Nanobody design against chorismate mutase

The target was a gammaproteobacterial chorismate mutase, or possibly one domain of it. The site was a largely helical surface mixing charged and hydrophobic side chains, and the binder was a 121-residue nanobody.

Target sequence: MLSPNECRNLQDVREGIDTIDKQIFSLFLQRLEYVYAASQFKPDEASIAAPDRVTAMLDERRRWARKQQANEDFITSLYEHIIYTYIKEQTEFWRKKNNKTA

Starting binder: QVQLQESGGGLVQAGGSLRLSCAASRSLDGFLFMNWYRQPPGMQRELVATIIREDFALYADSVKGRFTISRDRARNTVYLQMNSLKPEDTGVYYCNANPSTRSPSAPNKYWGQGTQVTVSS

A model of the two together, with the target as the first chain:
């Protein structure tokens, strides 16, 4: 993968982006494994939501974006969607492990 | 600045039903979580139900199948329909909300003042 400064054409740039996207995808899968691991500590399905923890995470992700002068609203909305989707995944996983239904 | 106001509590016989309402002073679009907590007499406040965004609801084991949380975006209101009530459901019920986006000076959550639910045997 060429660094951004070393790209000579659009093909070099696209190869760089595709390489980075493979890494991002791998990290999403790793994050999900921790979300599944968290399920073993949830006494009931309501506890999966963890609203105070989620709010703290989103505040922190916004602070990360601010410090790097990145787009705060984009970063916050991105992590909100990841977290929301993974709450659904954790709920499904937790229900299967605990022989529960929706 | 967001105010949450609960209503609909009261005295009801076991087996009965109540519908709690939580009116928000602003649009519900800004909240990732809308929650109902309850505080039984002499006990700690506990999460009863949560609705995440529009439609994904989760319940405490003690109420699942009997209680339903829902949102009415047109009325800026969250409901808790409580059916098959038991004396164990007695307590003060609090509405709570967590914003999805907030300014640094805004609170990270908002509480209502609570509404009493008493279930007689």
């Amino acid at each position: 993968m060429l660094s951004p400064n070393e790209c000579r054409n659009l093909q070099d740039v696209r190869e760089g982006i595709d390489t980075i996207d493979k890494q991002i995808f791998s990290l999403f899968l790793q994050r999900l494994e921790y979300v599944y691991a968290a399920s073993q500590f949830k006494p009931d399905e309501a506890s999966i939501a963890a609203p105070d923890r989620v709010t703290a995470m989103l505040d922190e992700r916004r602070r990360w974006a601010r410090k790097q002068q990145a787009n705060e609203d984009f970063i916050t909305s991105l992590y909100e969607h990841i977290i929301y989707t993974y709450i659904k995944e954790q709920t499904e996983f937790w229900r299967k492990k605990n022989n529960k239904t929706a | 600045q967001v105010q949450l106001q609960e209503s609909g509590g009261g005295l009801v016989q076991a087996g009965g039903s109540l519908r709690l309402s939580c009116a928000a002073s602003r649009s519900l679009d800004g909240f990732l979580f809308m929650n109902w907590y309850r505080q039984p007499p002499g006990m700690q406040r506990e999460l009863v139900a949560t609705i995440i965004r529009e439609d994904f609801a989760l319940y405490a084991d003690s109420v699942k199948g009997r209680f339903t949380i829902s949102r009415d975006r047109a009325r800026n209101t969250v409901y808790l329909q409580m059916n098959s009530l038991k004396p164990e459901d007695t307590g003060v019920y609090y509405c709570n909300a967590n914003p999805s986006t907030r300014s640094p000076s805004a609170p990270n959550k908002y509480w209502g003042q609570g509404t009493q639910v008493t279930v007689s045997s």

All structures, and every verdict on whether binding rose, fell or held, came from computation rather than measurement. Numbering ran sequentially along each chain, with no antibody scheme. Each round made several swaps in the parent, the best binder up to that point.

Round 1. Asp55Ala, Phe56Leu, Leu58Phe and Tyr59Trp, all in CDR2, were predicted to make the binder far less potent than the parent. No reliable pose emerged. The original residues had hydrogen-bonded to the target's Tyr84 and Ala46 backbone and packed against its Glu45, Ala49, Lys88 and Thr91, so much of the interface was altered at once.

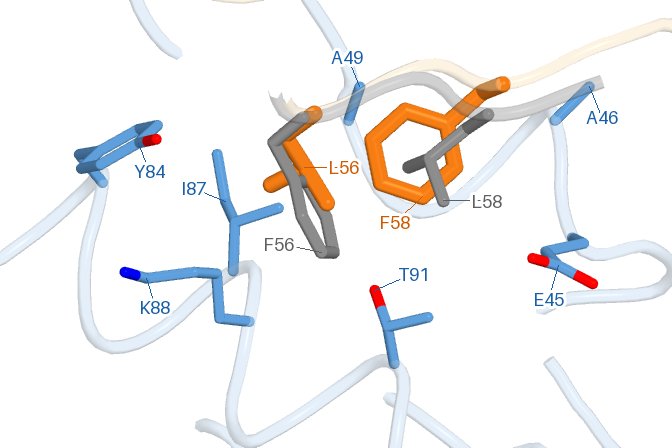
Leu58Phe and Phe56Leu near target Glu45, Ala49, Lys88 and Thr91, with old side chains gray, new ones orange and target residues blue. Each close-up shows one of several predicted models, with close polar atoms joined by dashes; the discussion ignores those that don't recur across predictions.

Round 2. Leu32Phe, Phe56Leu, Asn98His and Thr101Val were expected to improve binding. In CDR1, Phe32 reached beyond target Glu80 to Val54 and Tyr84, while Leu56 traded target Thr91 for Tyr84 and Ile87. In CDR3, His98 kept the hydrogen bond to target Thr55 and added packing on Pro51 and Asp52. Val101 met target Asp73 and Ser77 and bonded to Glu80 through its backbone. Broader packing probably helped, though no swap could be singled out. All four entered the parent.

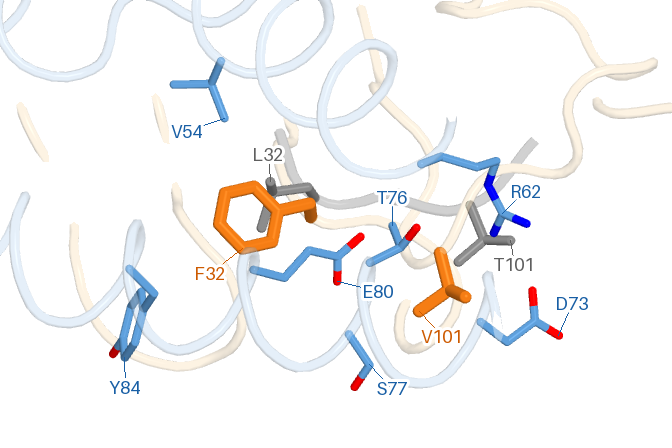
Thr101Val and Leu32Phe near target Val54, Ser77, Glu80 and Tyr84.

Round 3. For Ile52Val, Arg53Gly and Pro104Val, the computed binding call was essentially unchanged. Val52 lost target Ile87, Gly53 gave up a hydrogen bond to His81 and most contact with Tyr84, and Val104 left Arg62. These contacts appeared dispensable here. The parent was retained.

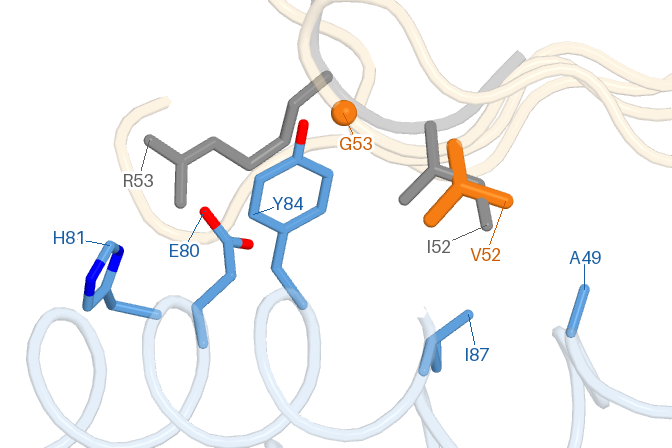
Ile52Val and Arg53Gly near target His81, Tyr84 and Ile87.

Round 4. Pro99Tyr, Val101Ile and Lys109His, all in CDR3, were predicted to leave the binder less potent. Tyr99 found no stable contact, and Ile101 touched target Thr76 instead of Asp73, Ser77 and Glu80. His109 lost the salt bridge to target Asp52, plausibly because histidine is shorter than lysine and mostly uncharged.

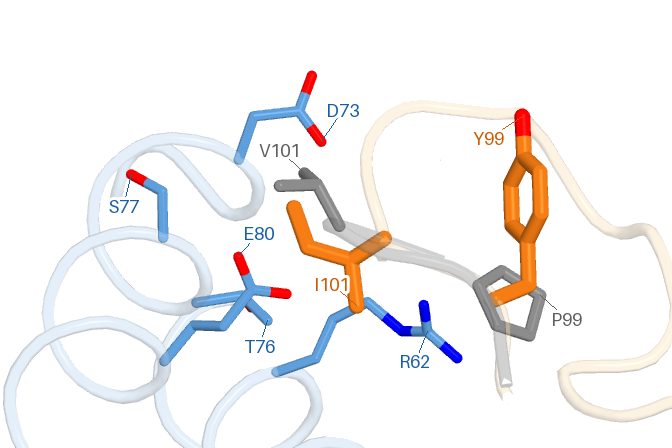
Val101Ile and Pro99Tyr near target Asp73, Thr76, Ser77 and Glu80.

Round 5. Arg53Lys, Leu56Asp, His98Leu and Lys109His were expected to weaken binding greatly. Asp56 gained a hydrogen bond to target Tyr84 but abandoned the hydrophobic Ile87. Lys53 lost target His81, Leu98 only grazed Thr55, and the bridge to Asp52 broke again. One new polar bond apparently could not cover these losses.

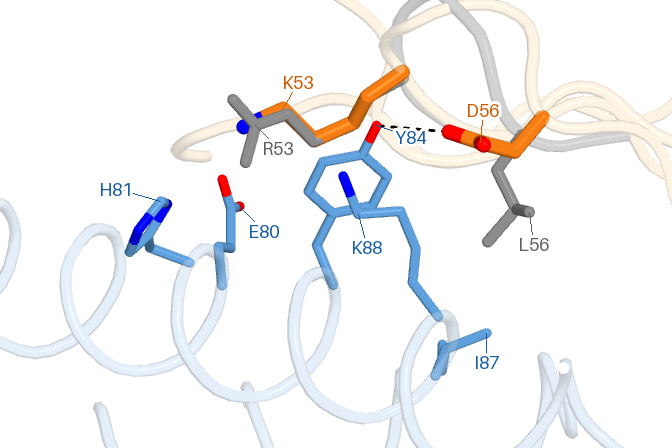
Leu56Asp and Arg53Lys near target His81, Tyr84, Ile87 and Lys88.

Round 6. Asp55Leu, Leu58Val, Pro99Tyr and Pro104Gln drew a computed call of much weaker binding. The complex could not be modelled with confidence. Leucine could not reproduce the Asp55 side-chain bond to target Tyr84, and valine may have been too short for the Glu45, Ala49 and Thr91 surface that binder Leu58 had covered.

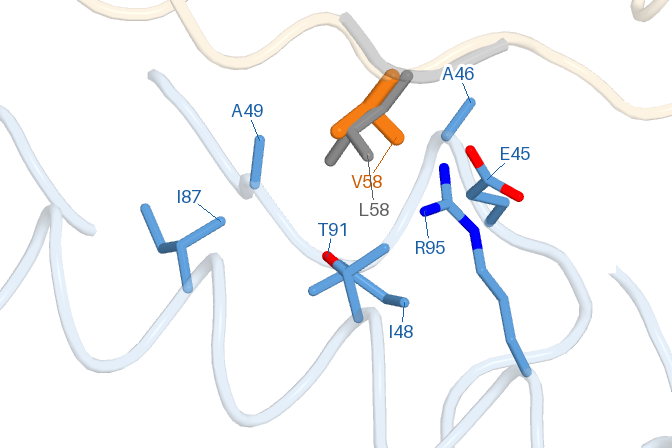
Leu58Val near target Glu45, Ala49 and Thr91.

Round 7. Thr50Gly, Asp55Tyr, Leu58Gln and Arg102Ser were modelled as making the binder far less potent. Gln58 hydrogen-bonded to target Thr91 but left Ala49. Gly50, Tyr55 and Ser102 made no lasting contact, which removed bonds to target Tyr84, Asp59 and Arg62. Binder Phe33, Ile52 and Leu56 also lost packing, suggesting wider loosening.

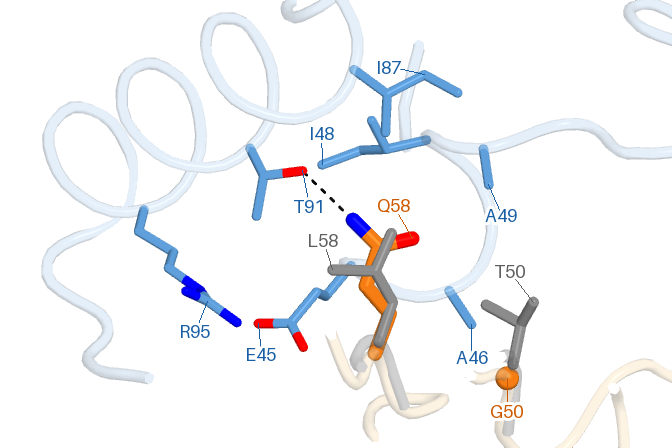
Leu58Gln and Thr50Gly near target Glu45, Ala49 and Thr91.

Round 8. Phe33Leu, Asp55Glu, Leu58Ile and Arg102Tyr were expected to weaken binding sharply. Glu55 kept the bond to target Tyr84 and added a salt bridge to Lys88. However, Leu33 and Ile58 both lost target Ala49, Ile58 also lost Thr91, and Tyr102 could not pair with Asp59. Hydrophobic shape seemed to matter, since even leucine's isomer covered less.

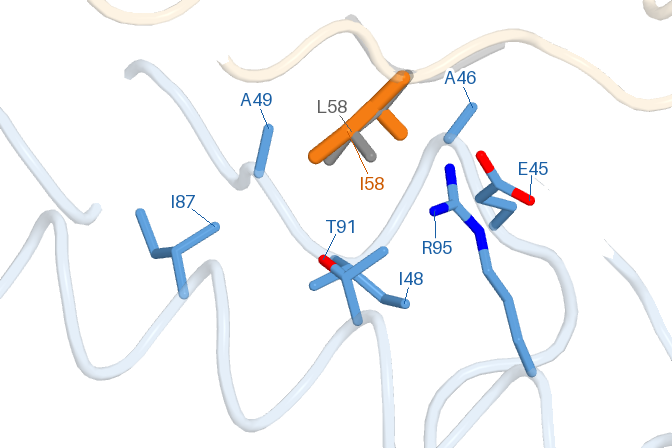
Leu58Ile near target Glu45, Ala49 and Thr91.

Round 9. With Thr50Ile, Arg53Lys and Leu56Val in CDR2, binding was computed to be weaker than the parent's. Ile50 gained packing on target Ala49 and Pro51, but the shorter Val56 missed Ile87 and Lys53 lost His81. Binder Leu58 also came off target Ala49, so the added bulk may have displaced an existing contact.

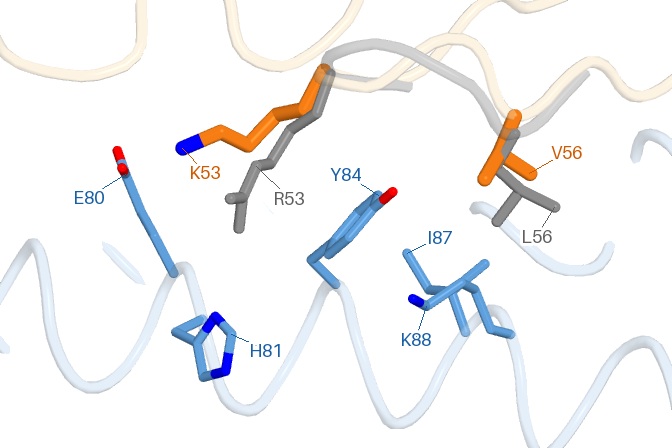
Leu56Val and Arg53Lys near target His81, Tyr84 and Ile87.

Round 10. Phe32Ser, Ile52Thr and Lys109Ser were predicted to render the binder much less potent. No dependable pose was found. Small polar residues had replaced two hydrophobic groups covering target Val54, Tyr84 and Ile87, along with the charge partner of Asp52, probably removing too much support.

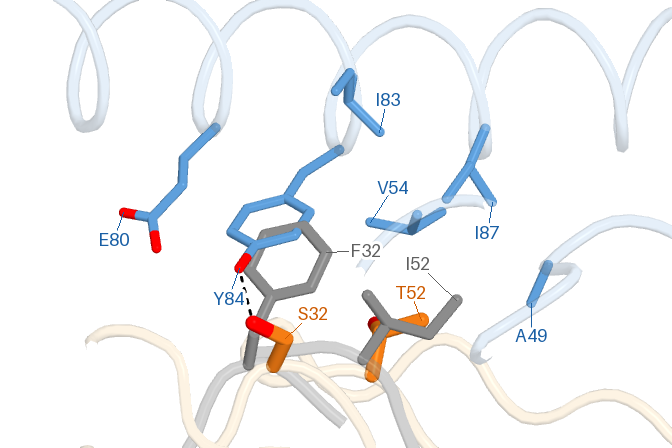
Phe32Ser and Ile52Thr near target Val54, Tyr84 and Ile87.

Round 11. Ile52Tyr, Tyr59Phe, Ser100Arg and Val101Leu were expected to reduce binding substantially. Tyr52 bonded to the backbone of target Glu80, Arg100 replaced a hydrogen bond to Glu80 with a salt bridge, and Phe59 kept its backbone bonds. Yet Leu101 lost its own bond to Glu80, and binder Phe32 left target Tyr84. Larger side chains may have crowded this region.

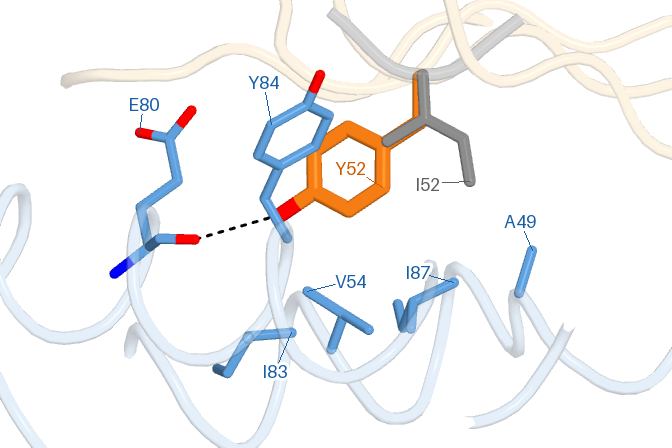
Ile52Tyr near target Glu80, Tyr84 and Ile87.

Round 12. The computed call for Phe32Asn, Leu58Tyr and Arg102Glu was a large loss of binding. With no trustworthy pose, the cause was uncertain. Glu102 put a negative charge where arginine had paired with target Asp59, Asn32 removed an aromatic ring, and Tyr58 may have been too bulky beside target Ala49 and Thr91.

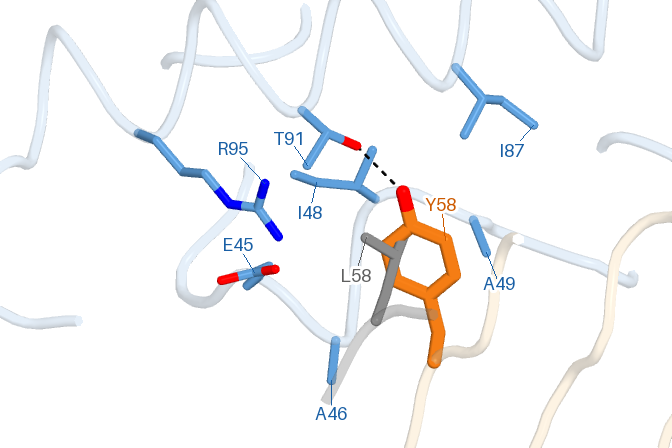
Leu58Tyr near target Glu45, Ala49 and Thr91.

Round 13. Phe32Asp, Tyr59Phe and Ser100Lys were predicted to lower potency steeply. Asp32 hydrogen-bonded to target Tyr84 but lost Val54 and sat near the like-charged Glu80, a likely source of repulsion. Lys100 lost serine's bond to Glu80, and binder Ile52 and Leu56 both left target Ile87. Phe59 again preserved the backbone bonds.

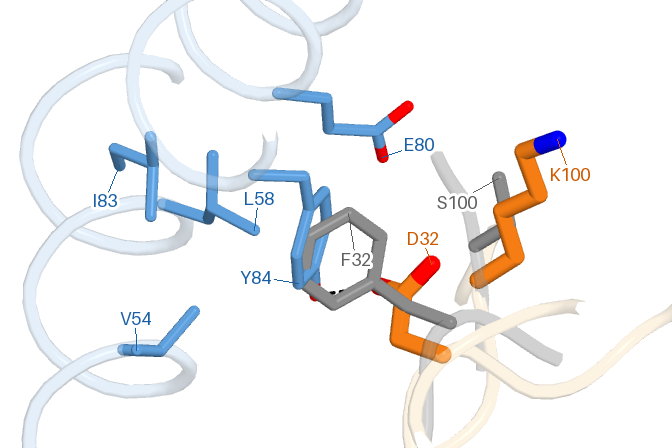
Phe32Asp and Ser100Lys near target Val54, Glu80 and Tyr84.

Round 14. Phe33Met, Arg53His and Pro104Val were expected to weaken binding greatly. Met33 still packed on target Ala49, Pro51 and Val54. His53 lost target His81 and Val104 lost Arg62, but both losses had been tolerated in round 3. The contacts did not explain the drop, although flexible methionine may have fitted less well than a rigid ring.

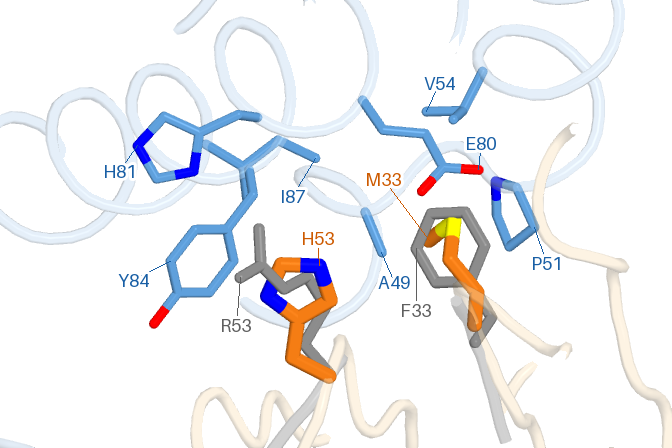
Phe33Met and Arg53His near target Ala49, Pro51, Val54 and Tyr84.

Round 15. Arg53Lys, Leu58Arg and Arg102Lys received a computed call of far weaker binding. Lys53 formed a salt bridge with target Glu80, and Lys102 kept the bonds to Asp59 and Arg62. Arg58 hydrogen-bonded to target Thr91 but left Ala49 and approached Arg95, where repulsion may have outweighed the gains.

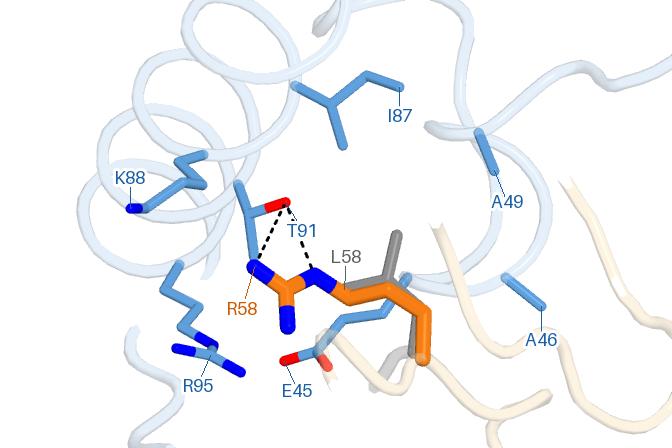
Leu58Arg near target Ala49, Thr91 and Arg95.

Round 16. Arg53Gly, Ala57Ile and Ala106Gly were predicted to make the binder more potent than the parent. Gly53 shed the bond to target His81 and most contact with Tyr84, which binder Ile52 also left. Ile57, like alanine, only brushed target Glu45 and Arg95, and position 106 still made no stable contact. The contacts offered no explanation, though loop conformation might have contributed. All three swaps joined the parent.

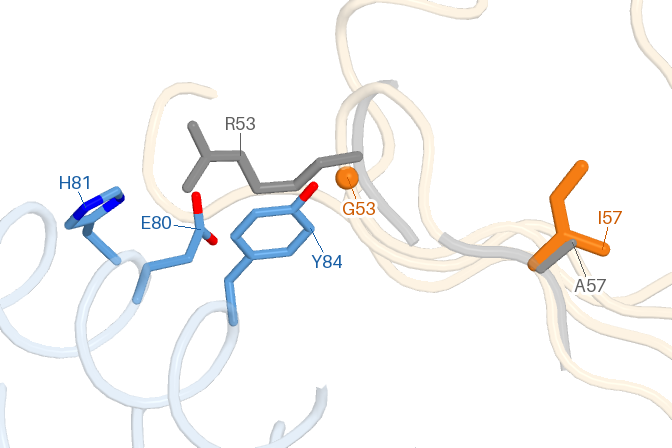
Arg53Gly and Ala57Ile, with target Glu80, His81 and Tyr84.

Round 17. Phe32Ile, Asp55Tyr and Asn108Arg were expected to weaken binding severely. No credible pose resulted. The swaps removed the ring and the hydrogen-bonding carboxylate that had engaged target Tyr84, and put a long cation where asparagine had rested on target Thr55. Any of these could have contributed.

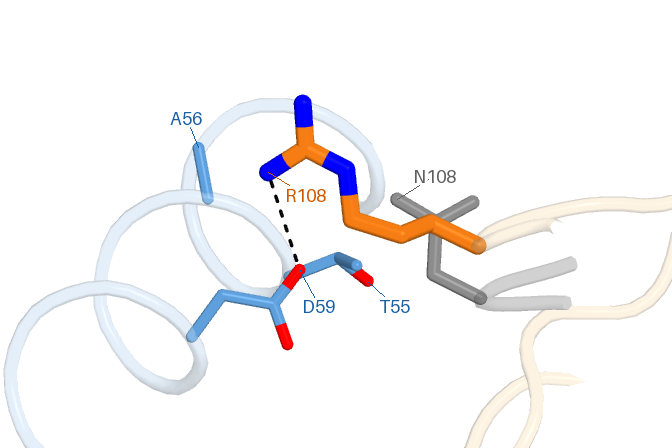
Asn108Arg near target Thr55, Ala56 and Asp59.

Round 18. For Phe32Leu, Val101Ala, Asn108Ser and Lys109Gly, the computed call was weaker binding. Leu32 lost target Val54 and Tyr84, and Ala101 kept its backbone bond to Glu80 but lost target Leu58. Ser108 scarcely reached target Thr55, and Gly109 dropped the bridge to Asp52. The smaller side chains probably covered too little surface.

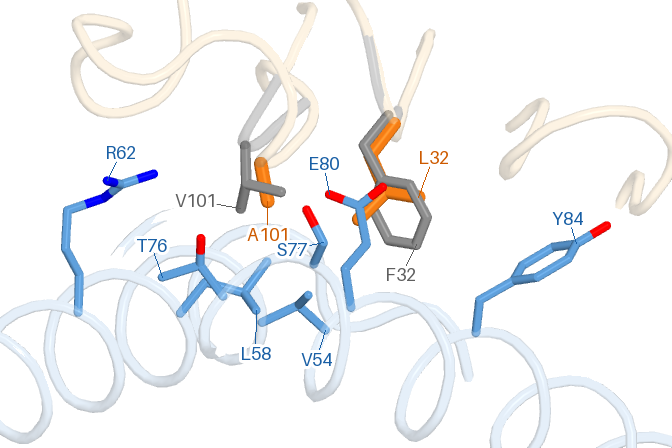
Val101Ala and Phe32Leu near target Val54, Leu58, Glu80 and Tyr84.

The best design was the round 16 binder, which carried Leu32Phe, Arg53Gly, Phe56Leu, Ala57Ile, Asn98His, Thr101Val and Ala106Gly. It was predicted to bind far better than the start, with a confidently modelled interface.

Final binder: QVQLQESGGGLVQAGGSLRLSCAASRSLDGFFFMNWYRQPPGMQRELVATIIGEDLILYADSVKGRFTISRDRARNTVYLQMNSLKPEDTGVYYCNAHPSVRSPSGPNKYWGQGTQVTVSS

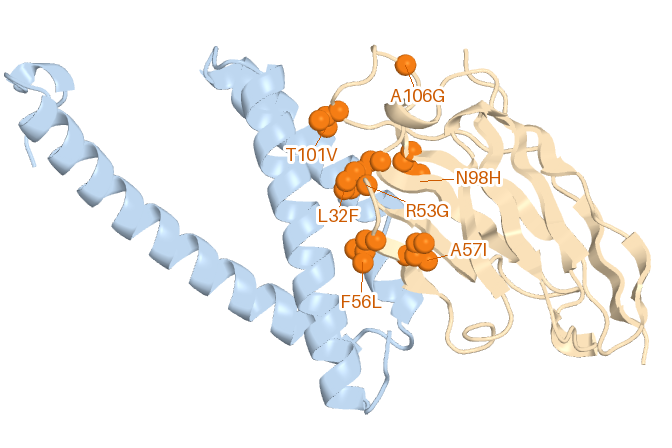
The whole final complex, with the target pale blue, the binder pale orange and side chains that differ from the start as orange spheres.

Because swaps were always grouped, preferences at single positions remained inferences. The predictions favored a closely fitted hydrophobic core on the binder: phenylalanine at 32 over target Val54, Glu80 and Tyr84, phenylalanine at 33 over Ala49, Pro51 and Val54, and aliphatic residues at 52 and 56 by Ile87. They also favored leucine at binder position 58, against target Glu45, Ala49 and Thr91, and valine at 101, by Thr76 and Glu80.

Around that core, the favored polar pairs were binder Asp55 with target Tyr84, His98 with Thr55, Ser100 with Glu80 and Lys109 with Asp52. The binder's Tyr59 backbone and framework Lys64 held the target's Glu45 region throughout the accepted designs, while position 53 needed no side chain.

The predictions disfavored acids at binder positions 32 and 56, long cations at 100, and every tested replacement of Phe33, Asp55 or Leu58. Arg102 also seemed best left alone, although its bridge to target Asp59 was not among the final contacts. Above all, they argued against giving up fitted hydrophobic packing for an extra hydrogen bond or salt bridge.